# Mutating a nanobody against a DUF4248 protein from Bacteroides caccae

The starting design was a 124-residue nanobody set against a DUF4248 domain-containing protein from Bacteroides caccae, with its CDR3 loop running alongside a target strand.

Target sequence: MKKVKEIDDEDEWSIKGFKSFSIAAVEYFPEYTSTDAAIKRMRHDIENDAQLLADLKPTHYTHKTARLSPKQQCILFTTWGPPEIKLRGHDETPENQK

Starting nanobody: QVQLVESGGGLVQAGGSLRLSCAASERTFGIANMGWFRQAPGKEREFVAAINAYGNRTDYADSVKGRFTISRDNNKNTISLQMNSLKPEDTAVYYCAAFTARDGDDQVIIKLHWGQGTQVTVSS

This is the structural model for those sequences.
């Protein structure tokens, strides 16, 4: 929720299908130059957040999860807000990144 | 559709307290995380506080930690923001926000909803 910034844009997102954990990690943690480092950071932040980990429990998230289901993506999205990488990856406008 | 209605704003002297409330009109499934944002004149909207669906996870902007407390009453679909030790820089319009998630045919649809805002003014 911290990354949400605007009220005048259409704030609707559609999540279809599975997403690679590594892709999600680089999208959420673009400050890392290594995909492995982004993955480690993302697992750390999930697994050291007891409430987030409990929310993921019914989805069978584990330390070895390599692909995120639509429900897992939804839980992360509603907890951390949208990853802004599609705006940064396409147009070099990183104003929503930390 | 979800409608969010804020209340509790007003004028208060520095060092004082206010309690904001936000009621969500929709009581069915799909309301997830809720939170508070604020926008001062000439500034971008900024995050203040958030609370998860169960009410057991909270998050705060650094500028309000220790002074503001978010809470949630899921029986009434209501969140509150207790604001203590108010400063003039807390002056802003405060907006309630909520995520909803619903199943479509072959996808999950997520939407962010905003309230109309309530003015908080802290005078010195």
């Amino acid at each position: 929720m911290k990354k949400v910034k605007e009220i005048d844009d259409e704030d609707e997102w559609s999540i279809k299908g599975f997403k690679s954990f590594s892709i999600a990690a680089v999208e959420y943690f673009p400050e890392y130059t290594s995909t492995d480092a982004a993955i480690k950071r993302m697992r750390h932040d999930i697994e050291n957040d007891a409430q987030l980990l409990a929310d993921l429990k019914p989805t069978h998230y584990t330390h070895k999860t390599a692909r995120l289901s639509p429900k897992q993506q939804c839980i992360l999205f509603t907890t951390w807000g949208p990853p802004e990488i599609k705006l940064r990856g396409h147009d070099e406008t990183p104003e929503n990144q930390k | 559709q979800v409608q969010l209605v804020e209340s509790g704003g007003g004028l208060v002297q520095a060092g004082g307290s206010l309690r904001l409330s936000c009621a969500a009109s929709e009581r069915t499934f799909g309301i997830a995380n809720m939170g508070w944002f604020r926008q001062a004149p000439g500034k971008e909207r900024e995050f203040v506080a958030a609370i998860n669906a169960y009410g057991n996870r909270t998050d705060y902007a650094d500028s309000v930690k220790g002074r503001f407390t978010i809470s949630r009453d899921n029986n009434k679909n209501t969140i509150s923001l207790q604001m203590n030790s108010l400063k003039p820089e807390d002056t802003a319009v405060y907006y309630c926000a909520a995520f909803t998630a619903r199943d479509g045919d072959d996808q999950v649809i997520i939407k962010l909803h905003w309230g109309q805002g309530t003015q908080v003014t802290v005078s010195s």

Numbering is sequential along each chain and follows no antibody scheme. All structures and binding effects here were computed, not measured, and may be mistaken.

The nanobody's Val108, Ile110 and Leu112 made backbone hydrogen bonds with the target's Ile15, Trp13 and Asp11, respectively. Its Phe99 lay against target Met1, Trp13, Phe77 and Thr78. CDR1 touched target Thr78, CDR2 formed salt bridges with target Lys2 and Asp49, and the framework met target Val4 and Ile7.

In each round, a script mutated the incumbent, the best nanobody so far, and the variant was compared with it.

## Round 1: glycine 35 to glutamate

Mutating glycine 35 to glutamate left predicted affinity about the same. This CDR1 glycine had grazed target Met1, and the glutamate only grazed target Ile85. The nanobody shifted, bringing its Phe99 against target Pro82, but the new carboxylate found no steady partner. The starting design remained the incumbent.

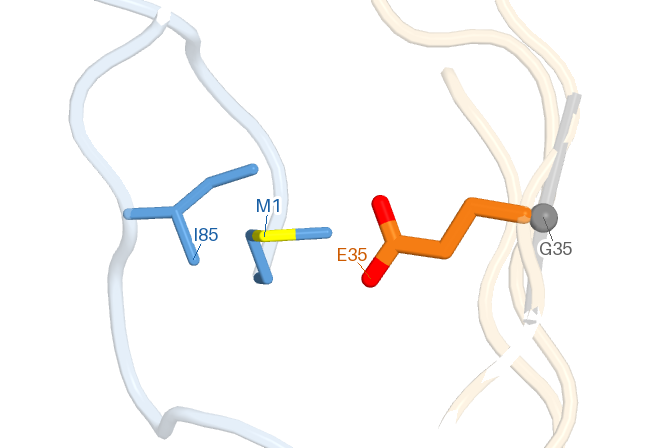
Glycine 35 to glutamate near target Met1 and Ile85, with the old binder laid onto the new pose (old side chain gray, new one orange, target residues blue). Dashes in these pictures mark polar contacts in a single prediction; the discussion ignores those that don't recur across predictions.

## Round 2: phenylalanine 29 to serine, asparagine 33 to glutamine, aspartate 103 to glutamate, glutamine 107 to isoleucine

Together, these four mutations scored level with the incumbent and were not kept. The nanobody's Phe29 and Asp103 had lacked steady contacts, while its Asn33 had hydrogen-bonded to the backbone of target Thr78 and its Gln107 to target Ser14. The variant could not be placed reliably, so contacts did not explain the tie.

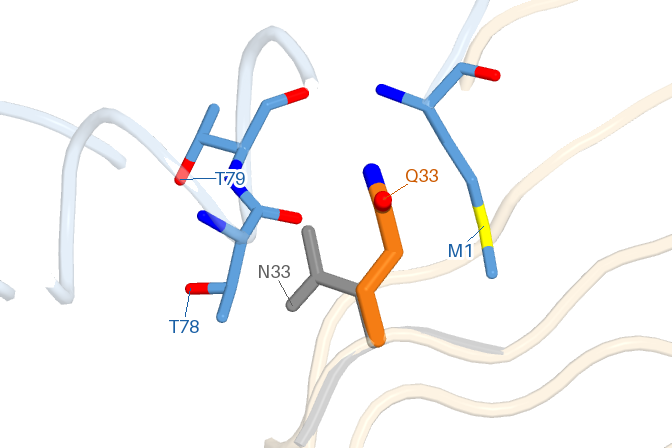
Asparagine 33 to glutamine near target Met1, Thr78 and Thr79, with the variant laid onto the earlier pose.

## Round 3: alanine 32 to isoleucine

With alanine 32 changed to isoleucine, predicted affinity hardly moved. The CDR1 alanine had rested on target Thr78. The variant's placement was too uncertain to show what the bulkier side chain did, and alanine stayed.

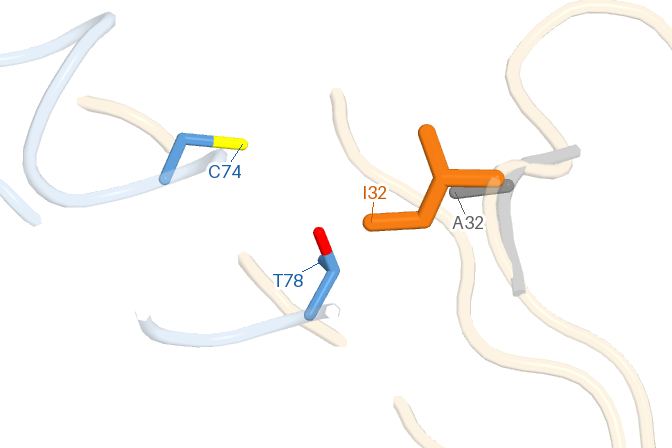
Alanine 32 to isoleucine near target Cys74 and Thr78, with the variant laid onto the earlier pose.

## Round 4: valine 108 to proline

Valine 108 to proline was inferior by the score and was dropped. The CDR3 valine had paired its backbone with target Ile15 and touched target Pro70 and Cys74. No dependable pose emerged. Proline lacks an amide hydrogen and restricts the backbone, so it probably disturbed the strand pairing.

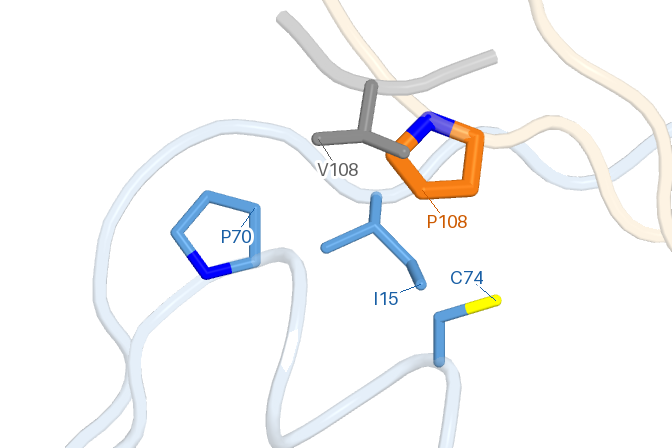
Valine 108 to proline, with target Ile15, Pro70 and Cys74.

## Round 5: glycine 35 to aspartate

Glycine 35 to aspartate scored about even with the incumbent. The faint contact with target Met1 disappeared, and nothing steady replaced it. In a shifted pose, the nanobody's Tyr54 reached target Thr79 and its Phe99 reached target Pro82. Neither acidic residue had helped here, and glycine stayed.

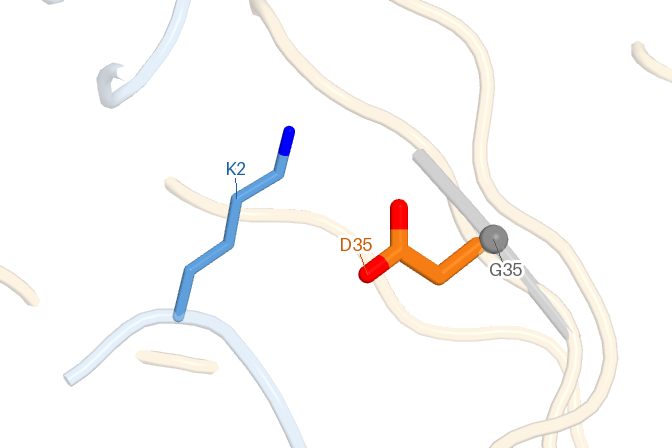
Glycine 35 to aspartate near target Lys2, with the old binder laid onto the new pose.

## Round 6: aspartate 103 to glutamate, aspartate 106 to glycine, isoleucine 110 to phenylalanine, leucine 112 to isoleucine

These four CDR3 mutations together raised predicted affinity, and the variant became the incumbent. Glu103 reached target Pro70 and Lys71, where aspartate had made no steady contact. Gly106 traded a salt bridge with target Lys16 for a backbone hydrogen bond with target Gly17. Phe110 kept the backbone bond to target Trp13 and the contacts with Trp13, Ile15 and Phe77, but lost Cys74. Ile112 still touched target Trp13, without the backbone bond to Asp11.

The nanobody also moved. Its Asn33 and Asn52 gained hydrogen bonds to the backbone of target Phe77 and Thr79, respectively, its Phe47 met target Ile85, and its Phe99 left target Trp13. No single mutation could be credited.

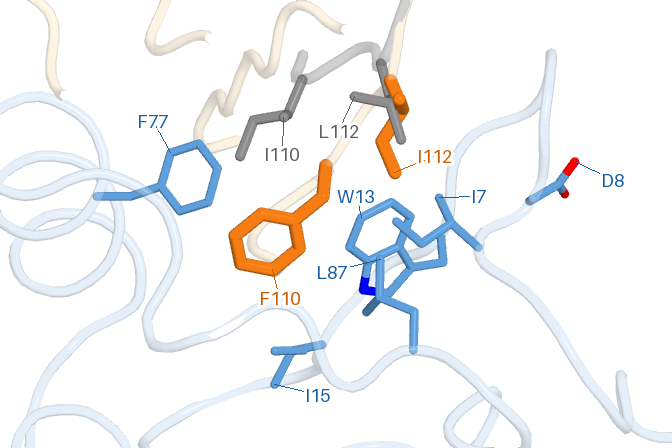
Isoleucine 110 to phenylalanine and leucine 112 to isoleucine among target Ile7, Asp8, Trp13, Ile15, Phe77 and Leu87, with the old binder laid onto the new pose.

## Round 7: threonine 100 to valine

Threonine 100 to valine scored far below the new incumbent and was discarded. The CDR3 threonine had only brushed target Phe77, and the variant had no trustworthy pose. Valine has a similar shape but no hydroxyl, so that group may have supported the loop's conformation.

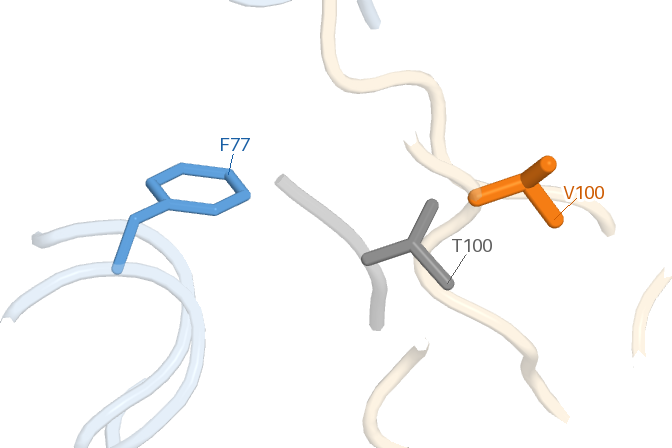
Threonine 100 to valine beside target Phe77.

## Round 8: tyrosine 54 to glutamate

Predicted affinity fell sharply when tyrosine 54 became glutamate, so tyrosine was retained. This CDR2 residue had touched target Thr79 only lightly, too little to explain the loss, and the variant's position was unresolved. A charge may have suited this surface less than an aromatic ring.

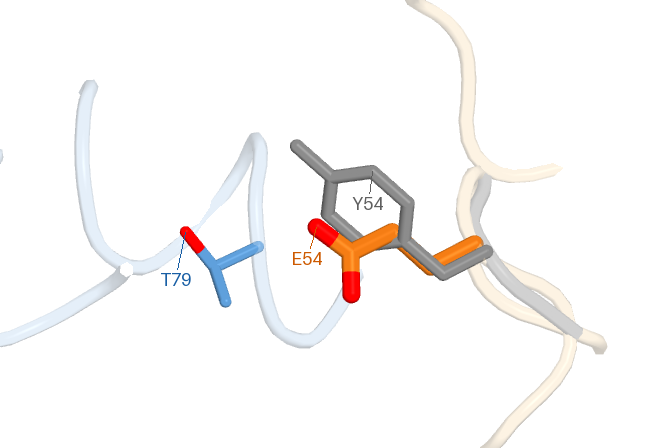
Tyrosine 54 to glutamate near target Thr79, with the variant laid onto the earlier pose.

## Round 9: isoleucine 31 to leucine

Isoleucine 31 to leucine was far inferior by the score and was rejected. The CDR1 isoleucine had made only marginal contact with target Thr78, and the variant could not be placed with confidence. Contacts offered no explanation, though moving the side chain's branch point might have reshaped the loop.

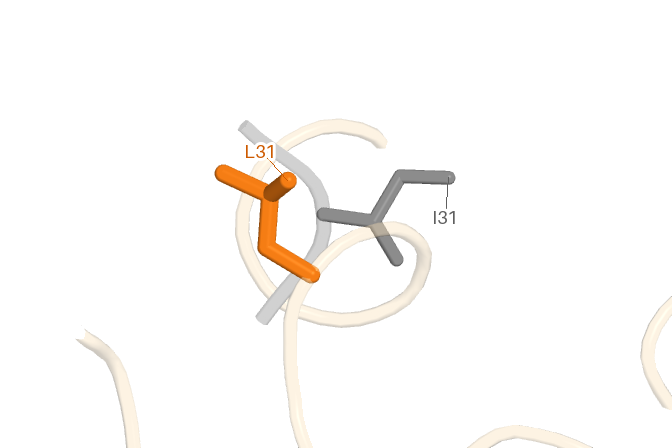
Isoleucine 31 to leucine, with no target residue close enough to draw.

## Round 10: alanine 101 to proline

Changing alanine 101 to proline gave much lower predicted affinity, and the incumbent stood. The CDR3 alanine had sat against target Phe77, whereas the variant lacked a reliable pose. Proline's ring may have crowded the target helix or bent the loop.

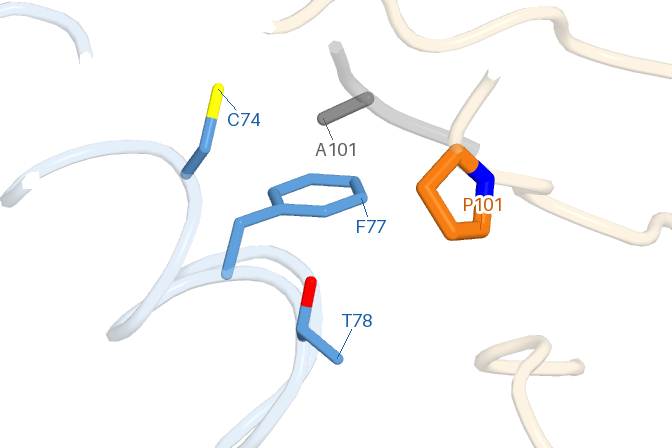
Alanine 101 to proline near target Cys74, Phe77 and Thr78, with the variant laid onto the earlier pose.

## Round 11: phenylalanine 110 to glutamine

Phenylalanine 110 to glutamine scored below the incumbent and was not kept. Glutamine preserved the backbone bond to target Trp13 and touched Trp13 and Phe77, but lost target Ile15. A new salt bridge between nanobody Lys111 and target Glu10 did not compensate. A polar amide probably suited this hydrophobic patch less than the ring did.

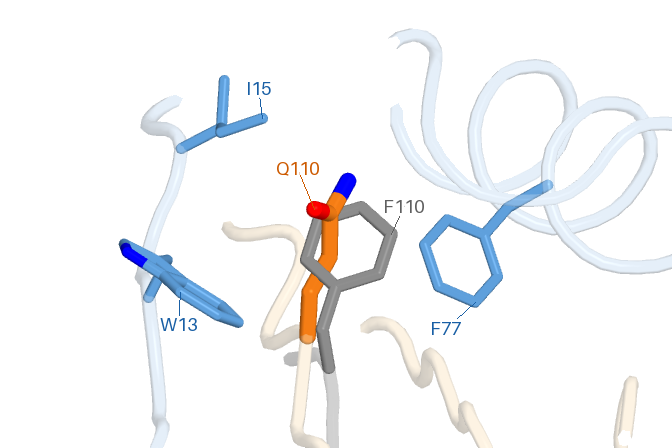
Phenylalanine 110 to glutamine, with target Trp13, Ile15 and Phe77.

## Round 12: glutamate 103 to isoleucine

For glutamate 103 to isoleucine, predicted affinity was lower, so glutamate stayed. It had lain against target Pro70 and Lys71, while the variant's placement was uncertain. A long acidic side chain plausibly suited the neighboring lysine better than a branched hydrocarbon, although no salt bridge had been seen.

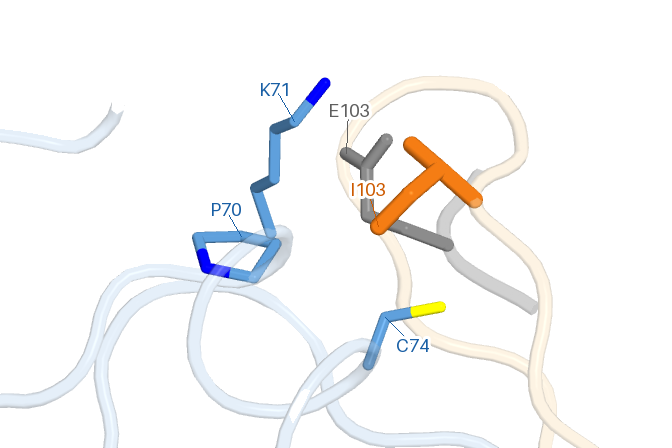
Glutamate 103 to isoleucine, with target Pro70, Lys71 and Cys74.

## Round 13: valine 108 to alanine

Valine 108 to alanine was superior by the score and became the incumbent. Alanine kept the backbone bond to target Ile15 and the contacts with target Pro70 and Gln73, releasing Cys74. As the nanobody shifted, its Phe110 reached target Gln73, while its Asn52 and Arg57 lost target Thr79 and Trp80, respectively. The smaller side chain may have eased the fit against the helix while preserving, unlike proline, an ordinary backbone.

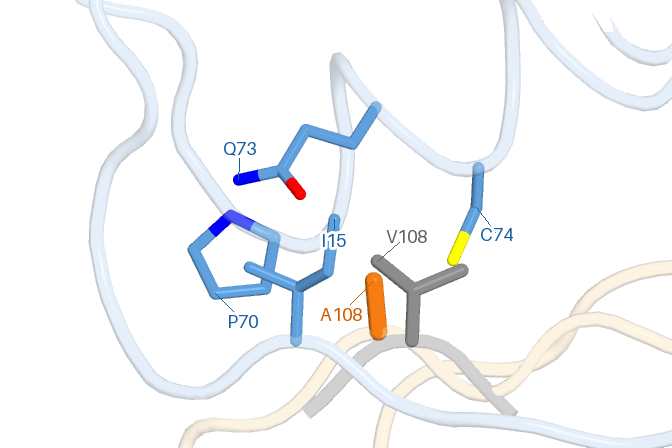
Valine 108 to alanine, with target Ile15, Pro70, Gln73 and Cys74.

## Round 14: phenylalanine 99 to leucine

Phenylalanine 99 to leucine scored far below the incumbent and was abandoned. The CDR3 ring had touched target Phe77, Pro82 and Ile85, and leucine exchanged Ile85 for Trp13. In the altered pose, framework Phe37 and Phe47 also lost target Ile85, and nanobody Ala108 lost target Gln73. Nanobody Ala32 gained target Phe77, and Arg102 formed a salt bridge with target Glu12. The ring had probably held together a hydrophobic cluster that these gains could not replace.

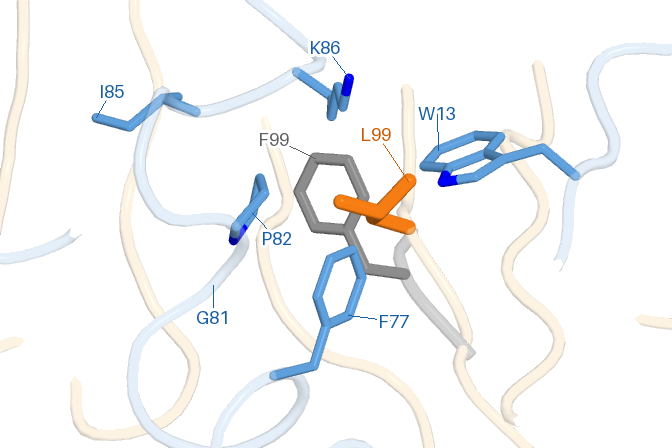
Phenylalanine 99 to leucine, with target Trp13, Phe77, Gly81, Pro82, Ile85 and Lys86.

## Round 15: asparagine 33 to alanine

Predicted affinity was higher with asparagine 33 changed to alanine, and the mutation was carried forward. By then, this CDR1 asparagine had been touching target Thr79 and hydrogen-bonding to its backbone. Alanine instead made a backbone-to-backbone bond with target Thr78, while nanobody Lys111 left target Glu12. The short side chain perhaps let the main chains approach more closely.

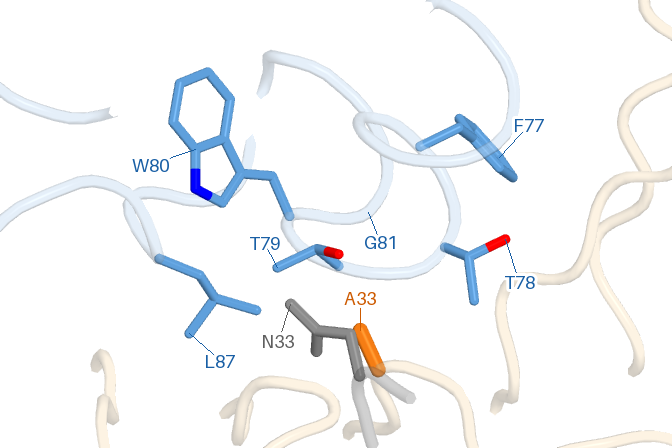
Asparagine 33 to alanine, with target Phe77, Thr78, Thr79, Trp80, Gly81 and Leu87.

## Round 16: phenylalanine 110 to leucine

Phenylalanine 110 to leucine was inferior by the score, and phenylalanine stayed. Leucine kept the backbone bond and the contacts with target Trp13, Ile15 and Phe77, but touched Cys74 instead of Gln73. Nanobody Ala108 also lost target Gln73, while Arg57 gained target Leu87. Taken with the glutamine result, this suggested that the ring's size and shape mattered beyond hydrophobicity.

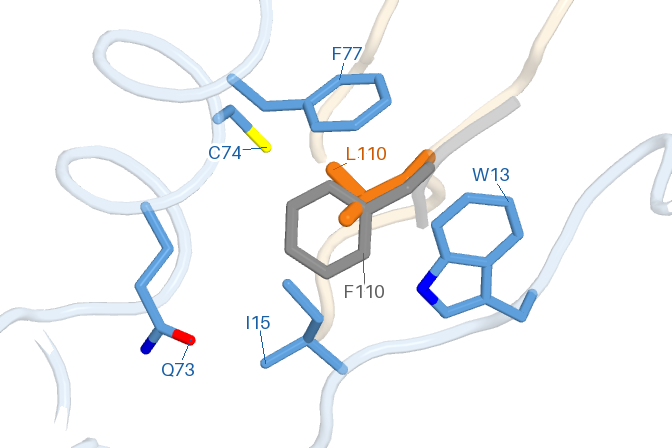
Phenylalanine 110 to leucine, with target Trp13, Ile15, Gln73, Cys74 and Phe77.

## Round 17: alanine 53 to proline

Alanine 53 to proline scored above the incumbent and replaced it. The CDR2 alanine had skimmed target Thr78 and Thr79, whereas proline settled against Thr79. Its ring probably added useful surface and may have steadied the loop.

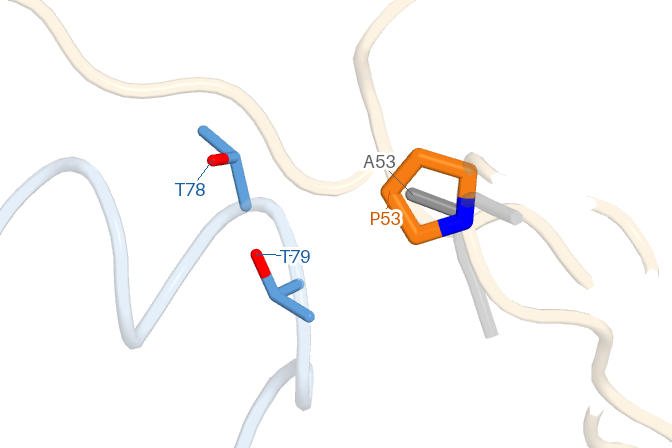
Alanine 53 to proline, with target Thr78 and Thr79.

## Round 18: alanine 101 to isoleucine

Alanine 101 to isoleucine brought a large drop in predicted affinity and was rejected. In this incumbent, the alanine had rested on target Cys74, and the variant yielded no credible pose. Both isoleucine and proline had fared far worse, suggesting little spare room beside the target helix.

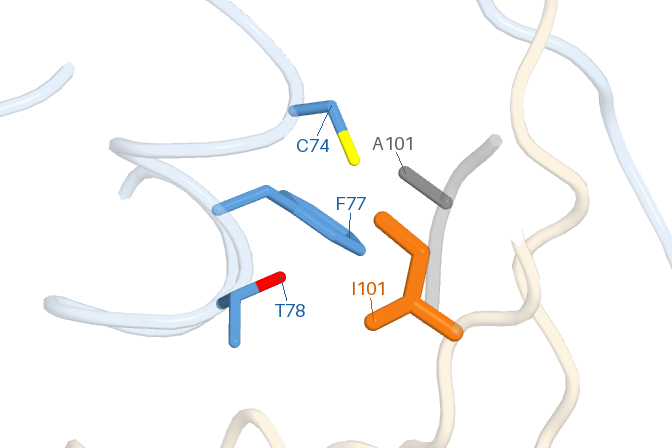
Alanine 101 to isoleucine, with target Cys74, Phe77 and Thr78.

## The final design

The best design was the round 17 variant, which carried the mutations from rounds 6, 13, 15 and 17. It scored far above the start, and its interface was predicted with confidence.

Final nanobody: QVQLVESGGGLVQAGGSLRLSCAASERTFGIAAMGWFRQAPGKEREFVAAINPYGNRTDYADSVKGRFTISRDNNKNTISLQMNSLKPEDTAVYYCAAFTAREGDGQAIFKIHWGQGTQVTVSS

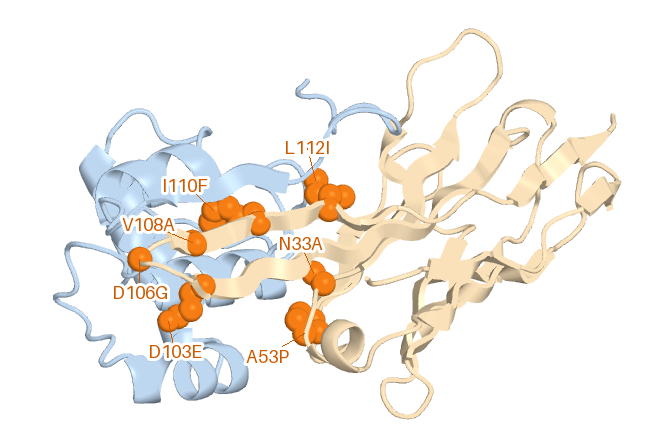
The whole final complex, with the target pale blue, the binder pale orange and side chains that differ from the start as orange spheres.

## What this target wants from a binder

The predictions favored a CDR3 that paired with the target's backbone, with nanobody Gly106, Ala108, Phe110 and Ile112 bonded to target Gly17, Ile15, Trp13 and Asp11, respectively. They also favored aromatic anchors: Phe110 against target Trp13, Ile15, Gln73 and Phe77, and Phe99 against target Phe77, Gly81, Pro82 and Ile85.

Along the target surface from Pro70 to Thr79, the preferred nanobody residues were compact: alanine at 33, 101 and 108, and proline at 53. Glutamate was favored over isoleucine at 103, beside target Lys71. Nanobody Tyr54 ended up against target Gln51, Leu52 and Thr79, with a hydrogen bond to Asp55.

The predictions argued against proline at nanobody position 108, added bulk at 101, leucine at 99 or 110, glutamine at 110 and glutamate at 54. They also favored leaving the nanobody's Ile31 and Thr100 alone, since even conservative mutations at these lightly contacting positions cost much predicted affinity.